# Mutating a minibinder against a transposase zinc-finger protein

The target is the transposase IS204/IS1001/IS1096/IS1165 zinc-finger domain-containing protein from Rhizobiaceae, possibly just one domain of it.

Target sequence: MPSVEYKGFAHPRVEARIPRLTDAHMLGQYVKITCRLCKITRTYRPLDIIKLVGDVHVLKLQHRFRCEKCMRKDYMEVEFKSVMGSEIVGMQIRELVEIRMVKKPIWRDRKL

Starting binder: SVEELEKILARIEKIIERMVDEFMEFQRKKGAASRRSRRIYRRMVRRLSHYFMIYDELAAEIEELKKEENQ

Predicted starting complex, target first:
Amino acid sequence: MPSVEYKGFAHPRVEARIPRLTDAHMLGQYVKITCRLCKITRTYRPLDIIKLVGDVHVLKLQHRFRCEKCMRKDYMEVEFKSVMGSEIVGMQIRELVEIRMVKKPIWRDRKL
Amino acid sequence: SVEELEKILARIEKIIERMVDEFMEFQRKKGAASRRSRRIYRRMVRRLSHYFMIYDELAAEIEELKKEENQ
Repeated sequence: MPSVEYKGFAHPRVEARIPRLTDAHMLGQYVKITCRLCKITRTYRPLDIIKLVGDVHVLKLQHRFRCEKCMRKDYMEVEFKSVMGSEIVGMQIRELVEIRMVKKPIWRDRKL
Repeated sequence: SVEELEKILARIEKIIERMVDEFMEFQRKKGAASRRSRRIYRRMVRRLSHYFMIYDELAAEIEELKKEENQ
């Protein structure tokens, strides 16, 4: 089992200047995720993304997502976007409904 | 060694600091958005995100090695 003490490390001084998902939420922004290859764009609420990956800043988000069409990660762009009040009318978002926990067996070979 | 890895991490940190300074300055000075400006922006973001990933992976490796040295 991986150590429970292992965590990704933040560099507080440098990273404090970069907007996080909670900052986007507090500013009323949305998370736009685009695959440049497939030209697919999805818009999400920051709090929904936090439930999936935690409170991560926008630059670390760039490689956390995989395009659902081409399955690649290297064409993904993530941005926090402010939306004017009039632009919200008719705007489509992808909303998190449920995070489902599924059983995944973990095997170890052992010699008797 | 842990000491050598920490030196490498410190160098990566300095690079990231300069790149973040460039990124924030680019955003401040940017006038009307252009196709060229968006292309430069994307390149900065992609490069920075890769450096952050490298930093995090190396920092995690150093922490693991330090736990082993506390024997």

All structures and outcomes here are computed rather than measured, so real binding may differ.

## Design 1: M to E at position 24, R to E at 38, H to E at 50, E to H at 63

These four mutations together are predicted to strengthen binding. The starting binder has no reliable placement on the target, whereas this one does. On binder helix 1, E24 forms a salt bridge with target R17. On helix 2, E38 pairs with target K32 and K81, lysines that would probably repel the original arginine, although it also sits near the like-charged target E79. Binder H63 rests against target Y6, and E50 makes no lasting contact. All four carry forward as the current lead.

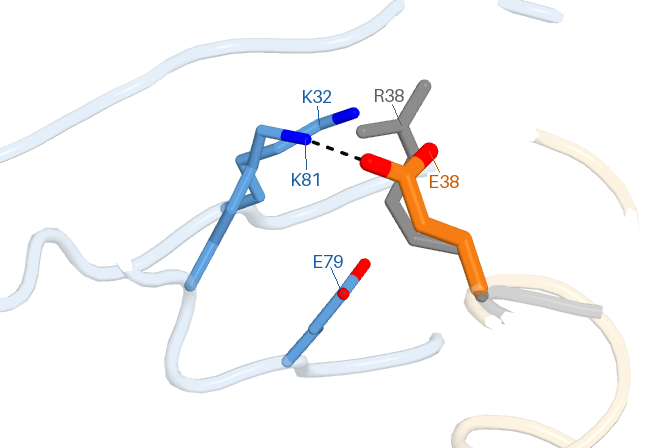
R to E at position 38, with the old binder overlaid on the new pose: old side chain gray, new one orange, and target K32, E79 and K81 blue. In every panel, a dashed line is a polar contact in that particular model; only those that persist from model to model count as bonds in the text.

## Design 2: E to M at position 24

Restoring methionine scores below the current lead. The salt bridge to target R17 goes, and the binder's placement becomes uncertain again. Methionine can lie along an arginine but cannot balance its charge, which suggests that the acid is what matters. E24 stays.

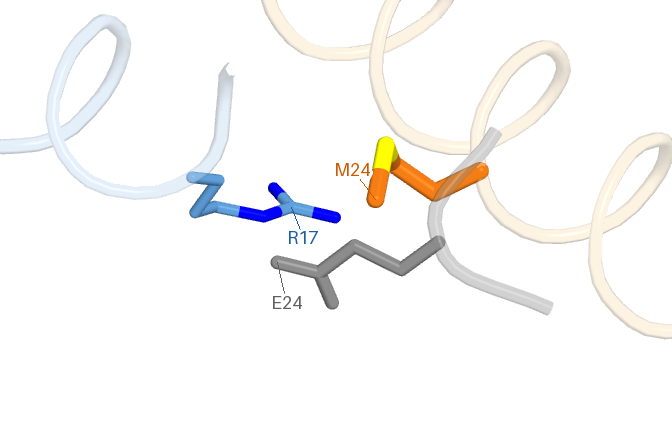
E to M at position 24, beside target R17.

## Design 3: E to Y at position 17, R to P at 46, F to Y at 52, M to G at 53

This set ranks far worse, with no dependable binding arrangement. In the current lead, binder E17 touches target V14, R46 pairs with target E77, F52 lies against target A10, H11, V14 and L59, and M53 meets target H63. Proline and glycine probably destabilize helix 2 as well as removing contacts, but the blame cannot be divided among the four.

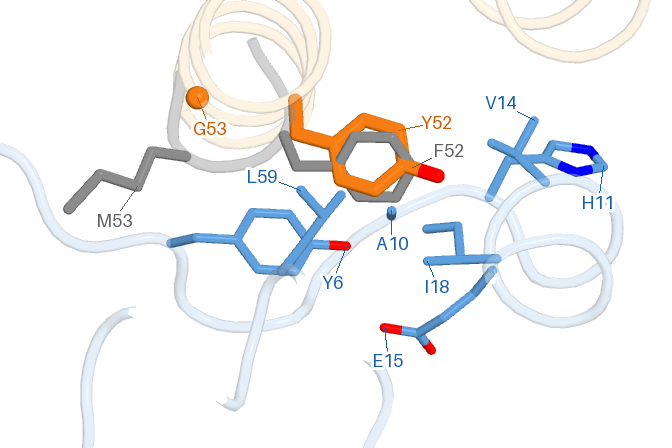
F to Y at position 52 and M to G at 53, with target residues including H11, V14 and L59.

## Design 4: E to R at position 13

Reversing this charge on helix 1 ranks about the same. Both glutamate and arginine lean on target H11, so the contact seems indifferent to charge. The current lead keeps its glutamate.

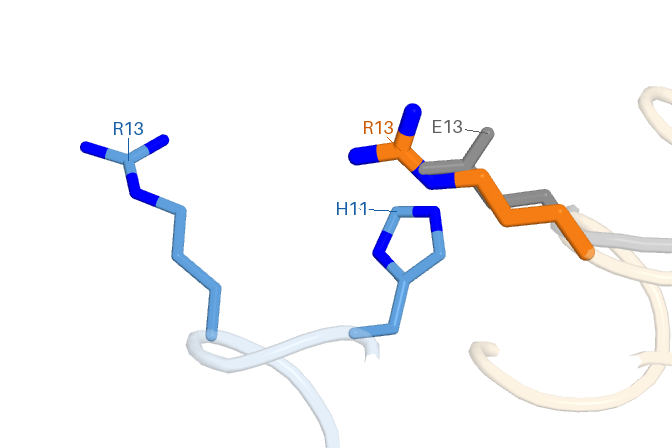
E to R at binder position 13, near target H11 and R13.

## Design 5: E to Q at position 38, V to L at 45

The pair is expected to hurt, and the binder no longer docks convincingly. Glutamine lacks the charge that E38 offers target K32 and K81. Leucine changes the size and shape of the helix 2 side chain that fits against target V58 and L59. Either could be responsible, and neither is kept.

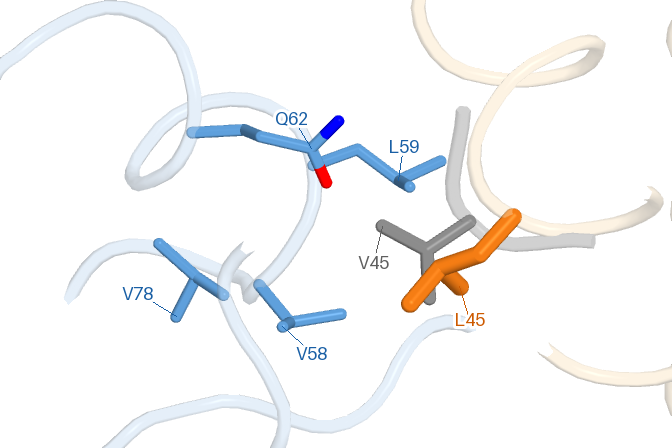
V to L at position 45, with target V58, L59, Q62 and V78.

## Design 6: D to E at position 21, F to K at 23, R to V at 42, A to E at 60

This design is predicted to bind far worse, and its placement is unresolved. In the current lead, D21 pairs with target R17, and R42 with target E77 and E79, while F23 touches target P19 and A60 touches target Y6. Valine cannot replace the arginine's salt bridges, and two nonpolar contact residues become charged, so several losses may add up.

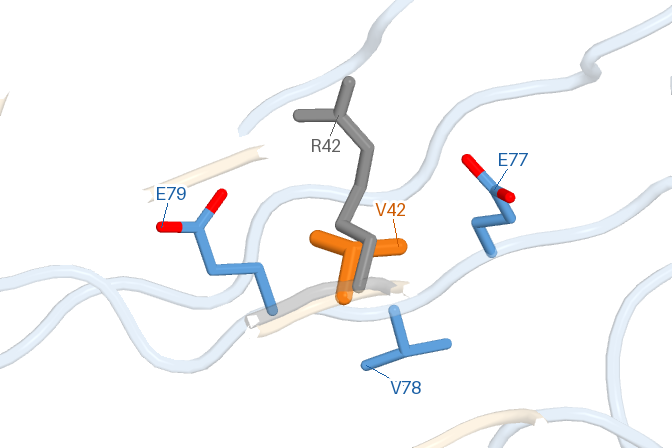
R to V at position 42, with the variant overlaid on the earlier pose beside target E77, V78 and E79.

## Design 7: D to I at position 21

Isoleucine here is predicted to weaken binding. It removes a helix 1 salt bridge to target R17, and no clear pose remains. As in design 2, this arginine appears to prefer an acidic partner to a greasy one.

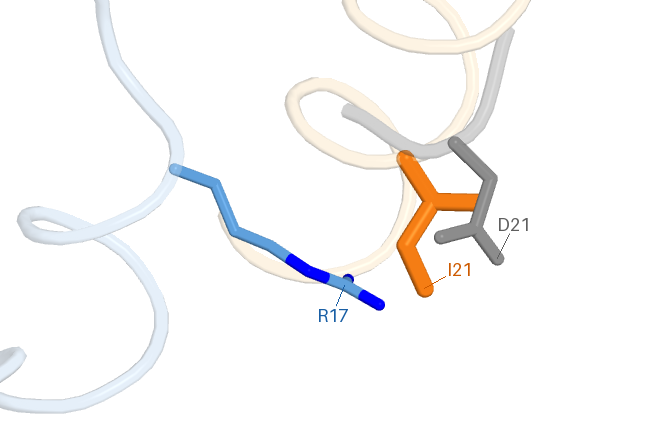
D to I at position 21, next to target R17.

## Design 8: A to R at position 32

The ranking is essentially unchanged by this mutation. A32, in the binder's loop, only grazes target M84, and arginine finds no stable partner, so there seems little to gain or lose. Alanine stays.

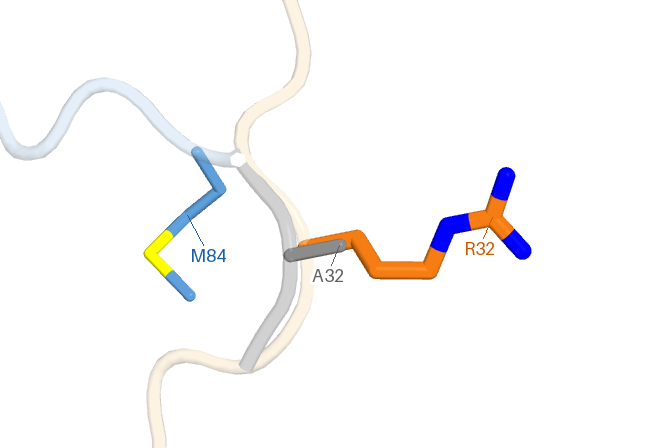
A to R at position 32, with target M84.

## Design 9: A to S at position 33

Serine at the next loop position scores above the current lead. Alanine only brushes target K81, whereas serine hydrogen-bonds to it. A small hydroxyl plausibly helps by giving that lysine another polar partner alongside binder E38. This becomes the current lead.

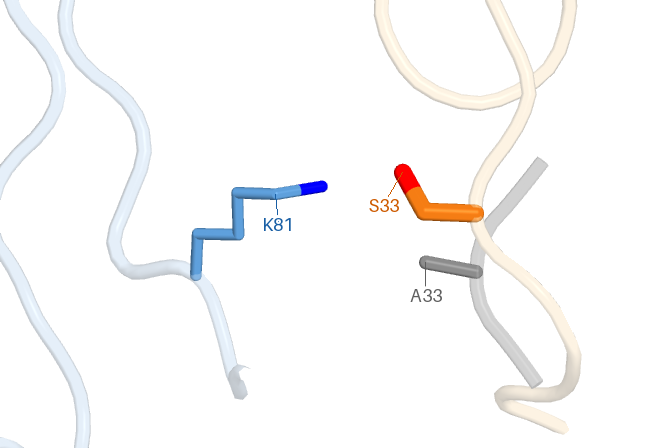
A to S at position 33, beside target K81.

## Design 10: E to W at position 38, R to Y at 42, R to N at 46, D to E at 56

These helix 2 mutations are expected to hurt badly, leaving no trustworthy pose. They remove the charges that link E38 to target K32 and K81, and R42 and R46 to target E77. That loss is a likelier cause than lengthening D56, which only skims target Y6, G8 and F9, although this design cannot separate them.

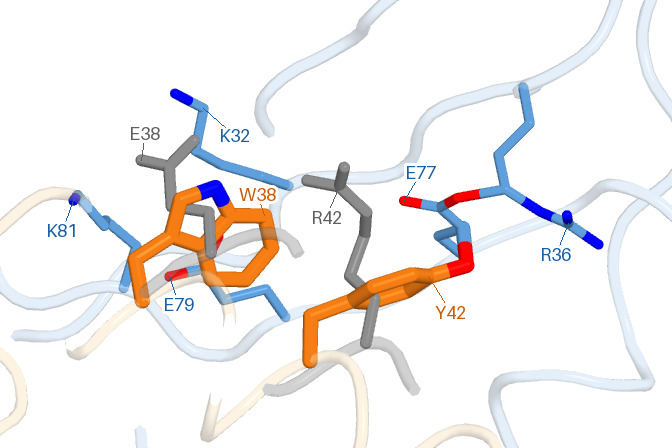
R to Y at position 42 and E to W at 38, with target K32, R36, E77, E79 and K81.

## Design 11: V to I at position 45

With isoleucine, the design ranks worse. Valine contacts both target V58 and L59, but isoleucine keeps only L59. The extra methyl group may fit poorly in this pose. Contacts gained elsewhere, binder M53 with target H63 and binder H63 with target Y6, do not make up the difference.

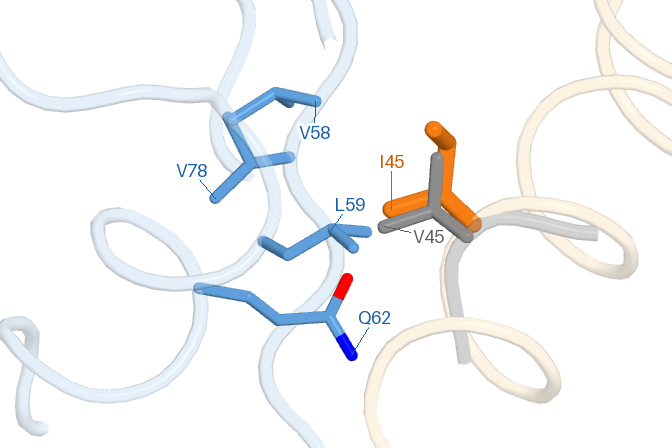
V to I at position 45, among target V58, L59, Q62 and V78.

## Design 12: Y to I at position 41

This single mutation is predicted to weaken binding greatly, and the docking becomes uncertain. Y41, on helix 2, lies against target E79 and hydrogen-bonds to the backbone of target F80. Isoleucine has neither the ring nor the hydroxyl, so it probably removes an anchor to that strand.

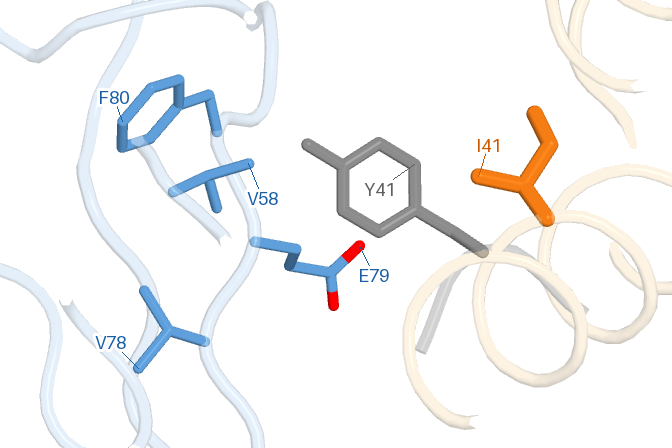
Y to I at position 41, with target V58, V78, E79 and F80.

## Design 13: E to Q at position 13, E to N at 38, E to L at 68

The trio scores far below the current lead. Q13 still touches target H11, and position 68 has no consistent contact before or after. N38 stays against target E79 but loses the salt bridges to target K32 and K81. That makes it the main suspect, even though binder R42 gains a bridge to target E79.

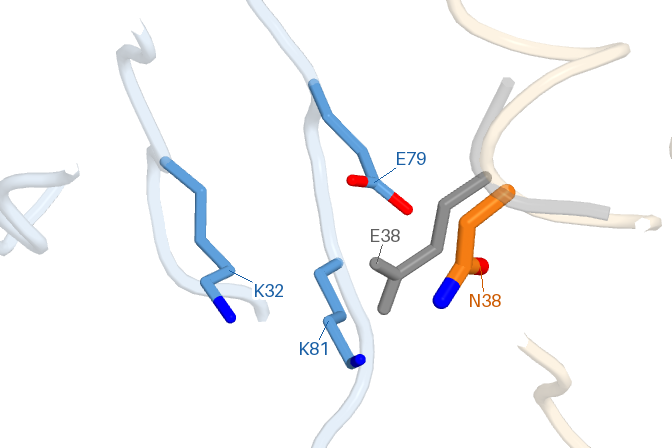
E to N at position 38, facing target K32, E79 and K81.

## Design 14: R to K at position 46, D to E at 56

These charge-preserving mutations rank worse. R46 forms a salt bridge with target E77, while lysine merely grazes target Q62, perhaps because it lacks arginine's reach. E56 trades faint contacts with target Y6, G8 and F9 for a spot near the like-charged target E15. Both changes could contribute, and the current lead stands.

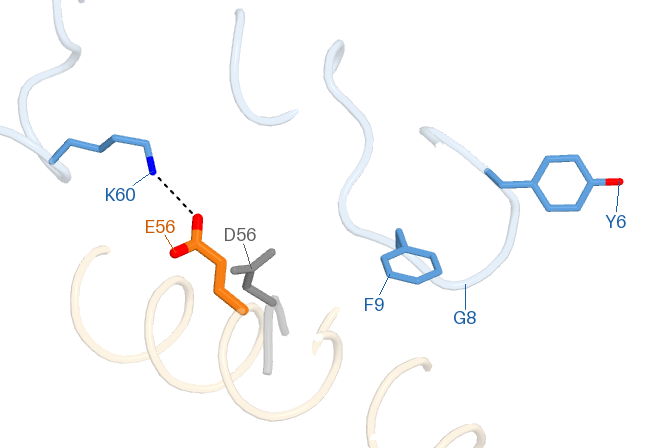
D to E at position 56, with target Y6, G8, F9 and K60.

## Design 15: E to S at position 13, V to I at 45

This combination is predicted to bind better. Where glutamate simply rests on target H11, S13 hydrogen-bonds to it through both backbone and side chain. I45 touches target L59 and Q62 instead of V58 and L59.

The pose also shifts. Binder I16 meets target H11, and binder E17 and V20 meet target R13. In exchange, E17 leaves target V14, F23 leaves target P19, and D21 loses its bridge to target R17. Since isoleucine alone ranks worse in design 11, serine appears to make the difference, perhaps by letting helix 1 settle differently. Both mutations enter the current lead.

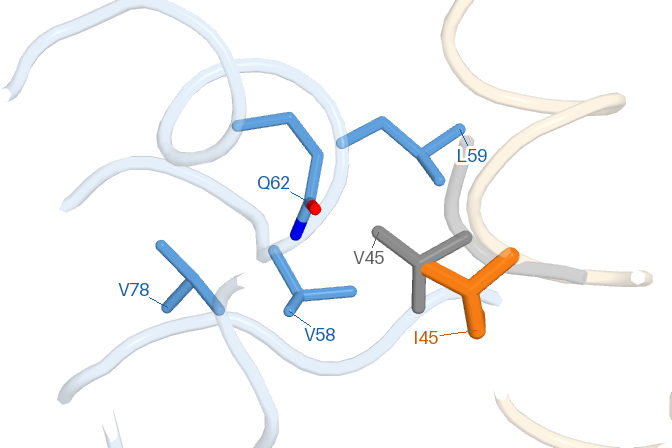
V to I at position 45, shown with target V58, L59, Q62 and V78.

## Design 16: D to E at position 56

On its own, in the shifted pose, this mutation is expected to help. The local contacts do not explain why: D56 touches target G8 and hydrogen-bonds to the backbone of target F9, while E56 only brushes target F9 and K60. The benefit may arise farther along helix 2, where Y41 regains its contact with target E79 and its bond to the target F80 backbone. E56 carries forward.

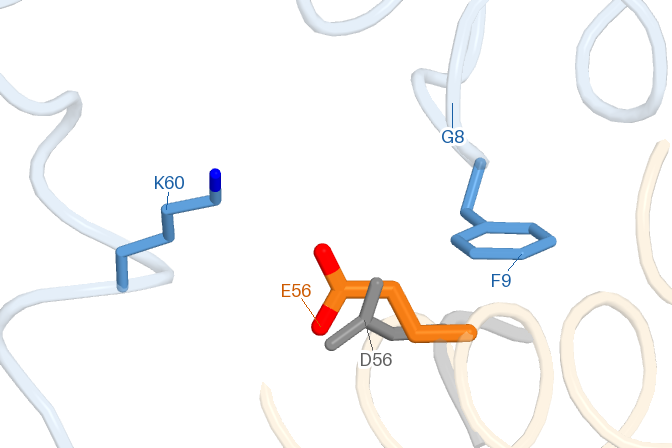
D to E at position 56, near target G8, F9 and K60.

## Design 17: E to Y at position 6, A to Y at 59

The two tyrosines rank far worse. Binder position 6, previously without a stable contact, now touches target Y6, while position 59 loses alanine's contact with target F9. The binder moves, gaining contacts with target V14 and E15 but losing the S13 backbone bond and I16 contact to target H11, plus the E17 contact to target R13. Either bulky ring could be displacing it.

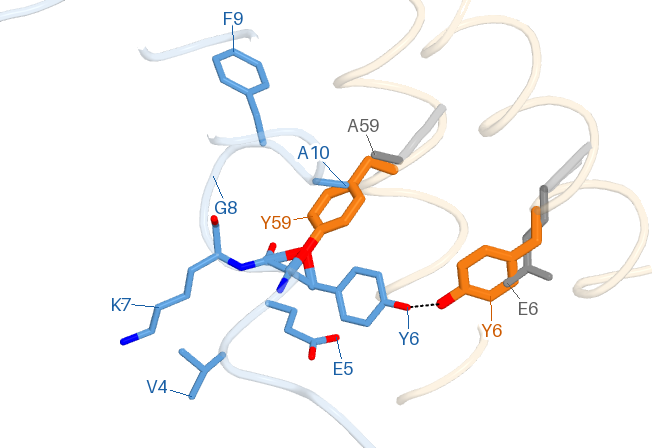
A to Y at position 59 and E to Y at 6, with the target stretch from V4 to A10.

## Design 18: Q to M at position 27, L to M at 48, F to L at 52

Together these are predicted to strengthen binding, and all three are kept. On helix 2, M48 retains leucine's contact with target L59 and also reaches target I18. L52 keeps target V14 and L59 but gives up phenylalanine's contacts with target H11, H57 and K60. Position 27, on helix 1, has no persistent contact either way. A flexible methionine beside a smaller leucine may suit this hydrophobic patch, though neither is tested alone.

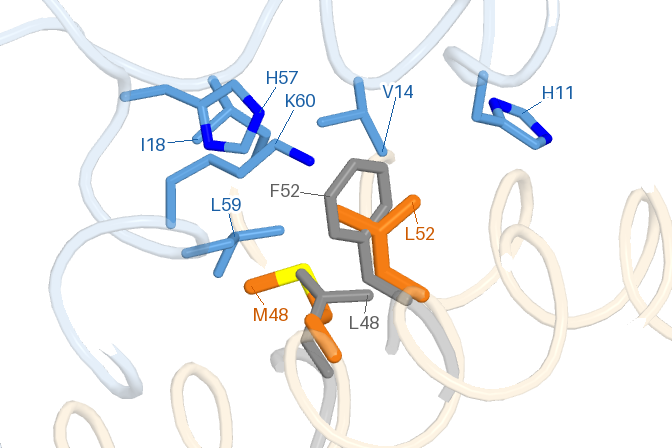
F to L at position 52 and L to M at 48, with target H11, V14, I18, H57, L59 and K60.

## The resulting binder

Design 18 is the best overall. It ranks far better than the start, and its interface is predicted with confidence.

Final sequence: SVEELEKILARISKIIERMVDEFEEFMRKKGASSRRSERIYRRMIRRMSEYLMIYEELAAEIHELKKEENQ

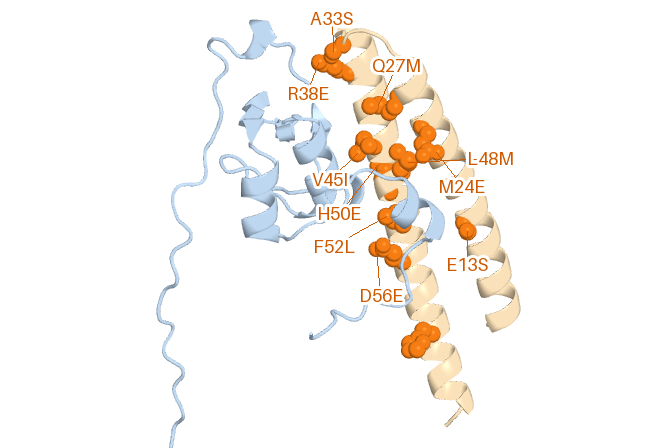
The whole final complex, with the target pale blue, the binder pale orange and side chains that differ from the start as orange spheres.

## What this target wants from a binder

Along the target's strands, the predictions favor matched charges and a tyrosine: binder E38 for target K32 and K81, R42 for target E77 and E79, R46 for target E77, and Y41 for the target F80 backbone. Y41 has the most direct evidence, since the others change only in groups. A serine at loop position 33 is also favored, although its bond to target K81 is absent from the final model.

On helix 1, they favor acids facing the target's arginines. In the final pose, binder E17 and D21 pair with target R13, and E24 with target R17. Binder position 13 does best with a small hydrogen-bonding serine beside target H11.

For the hydrophobic patch of target V14, I18, V58 and L59, they favor medium-sized nonpolar side chains, here binder I45, M48 and L52. Farther along, binder E56 ends up paired with target K60, while A59, A60 and H63 rest on target F9.

The predictions argue against neutralizing the salt-bridging residues, swapping Y41 for an aliphatic side chain and, less certainly, putting proline or glycine in helix 2 or large rings at positions 6 and 59. Conservative mutations need judging in context, because I45 and E56 each appear in both worse and better designs.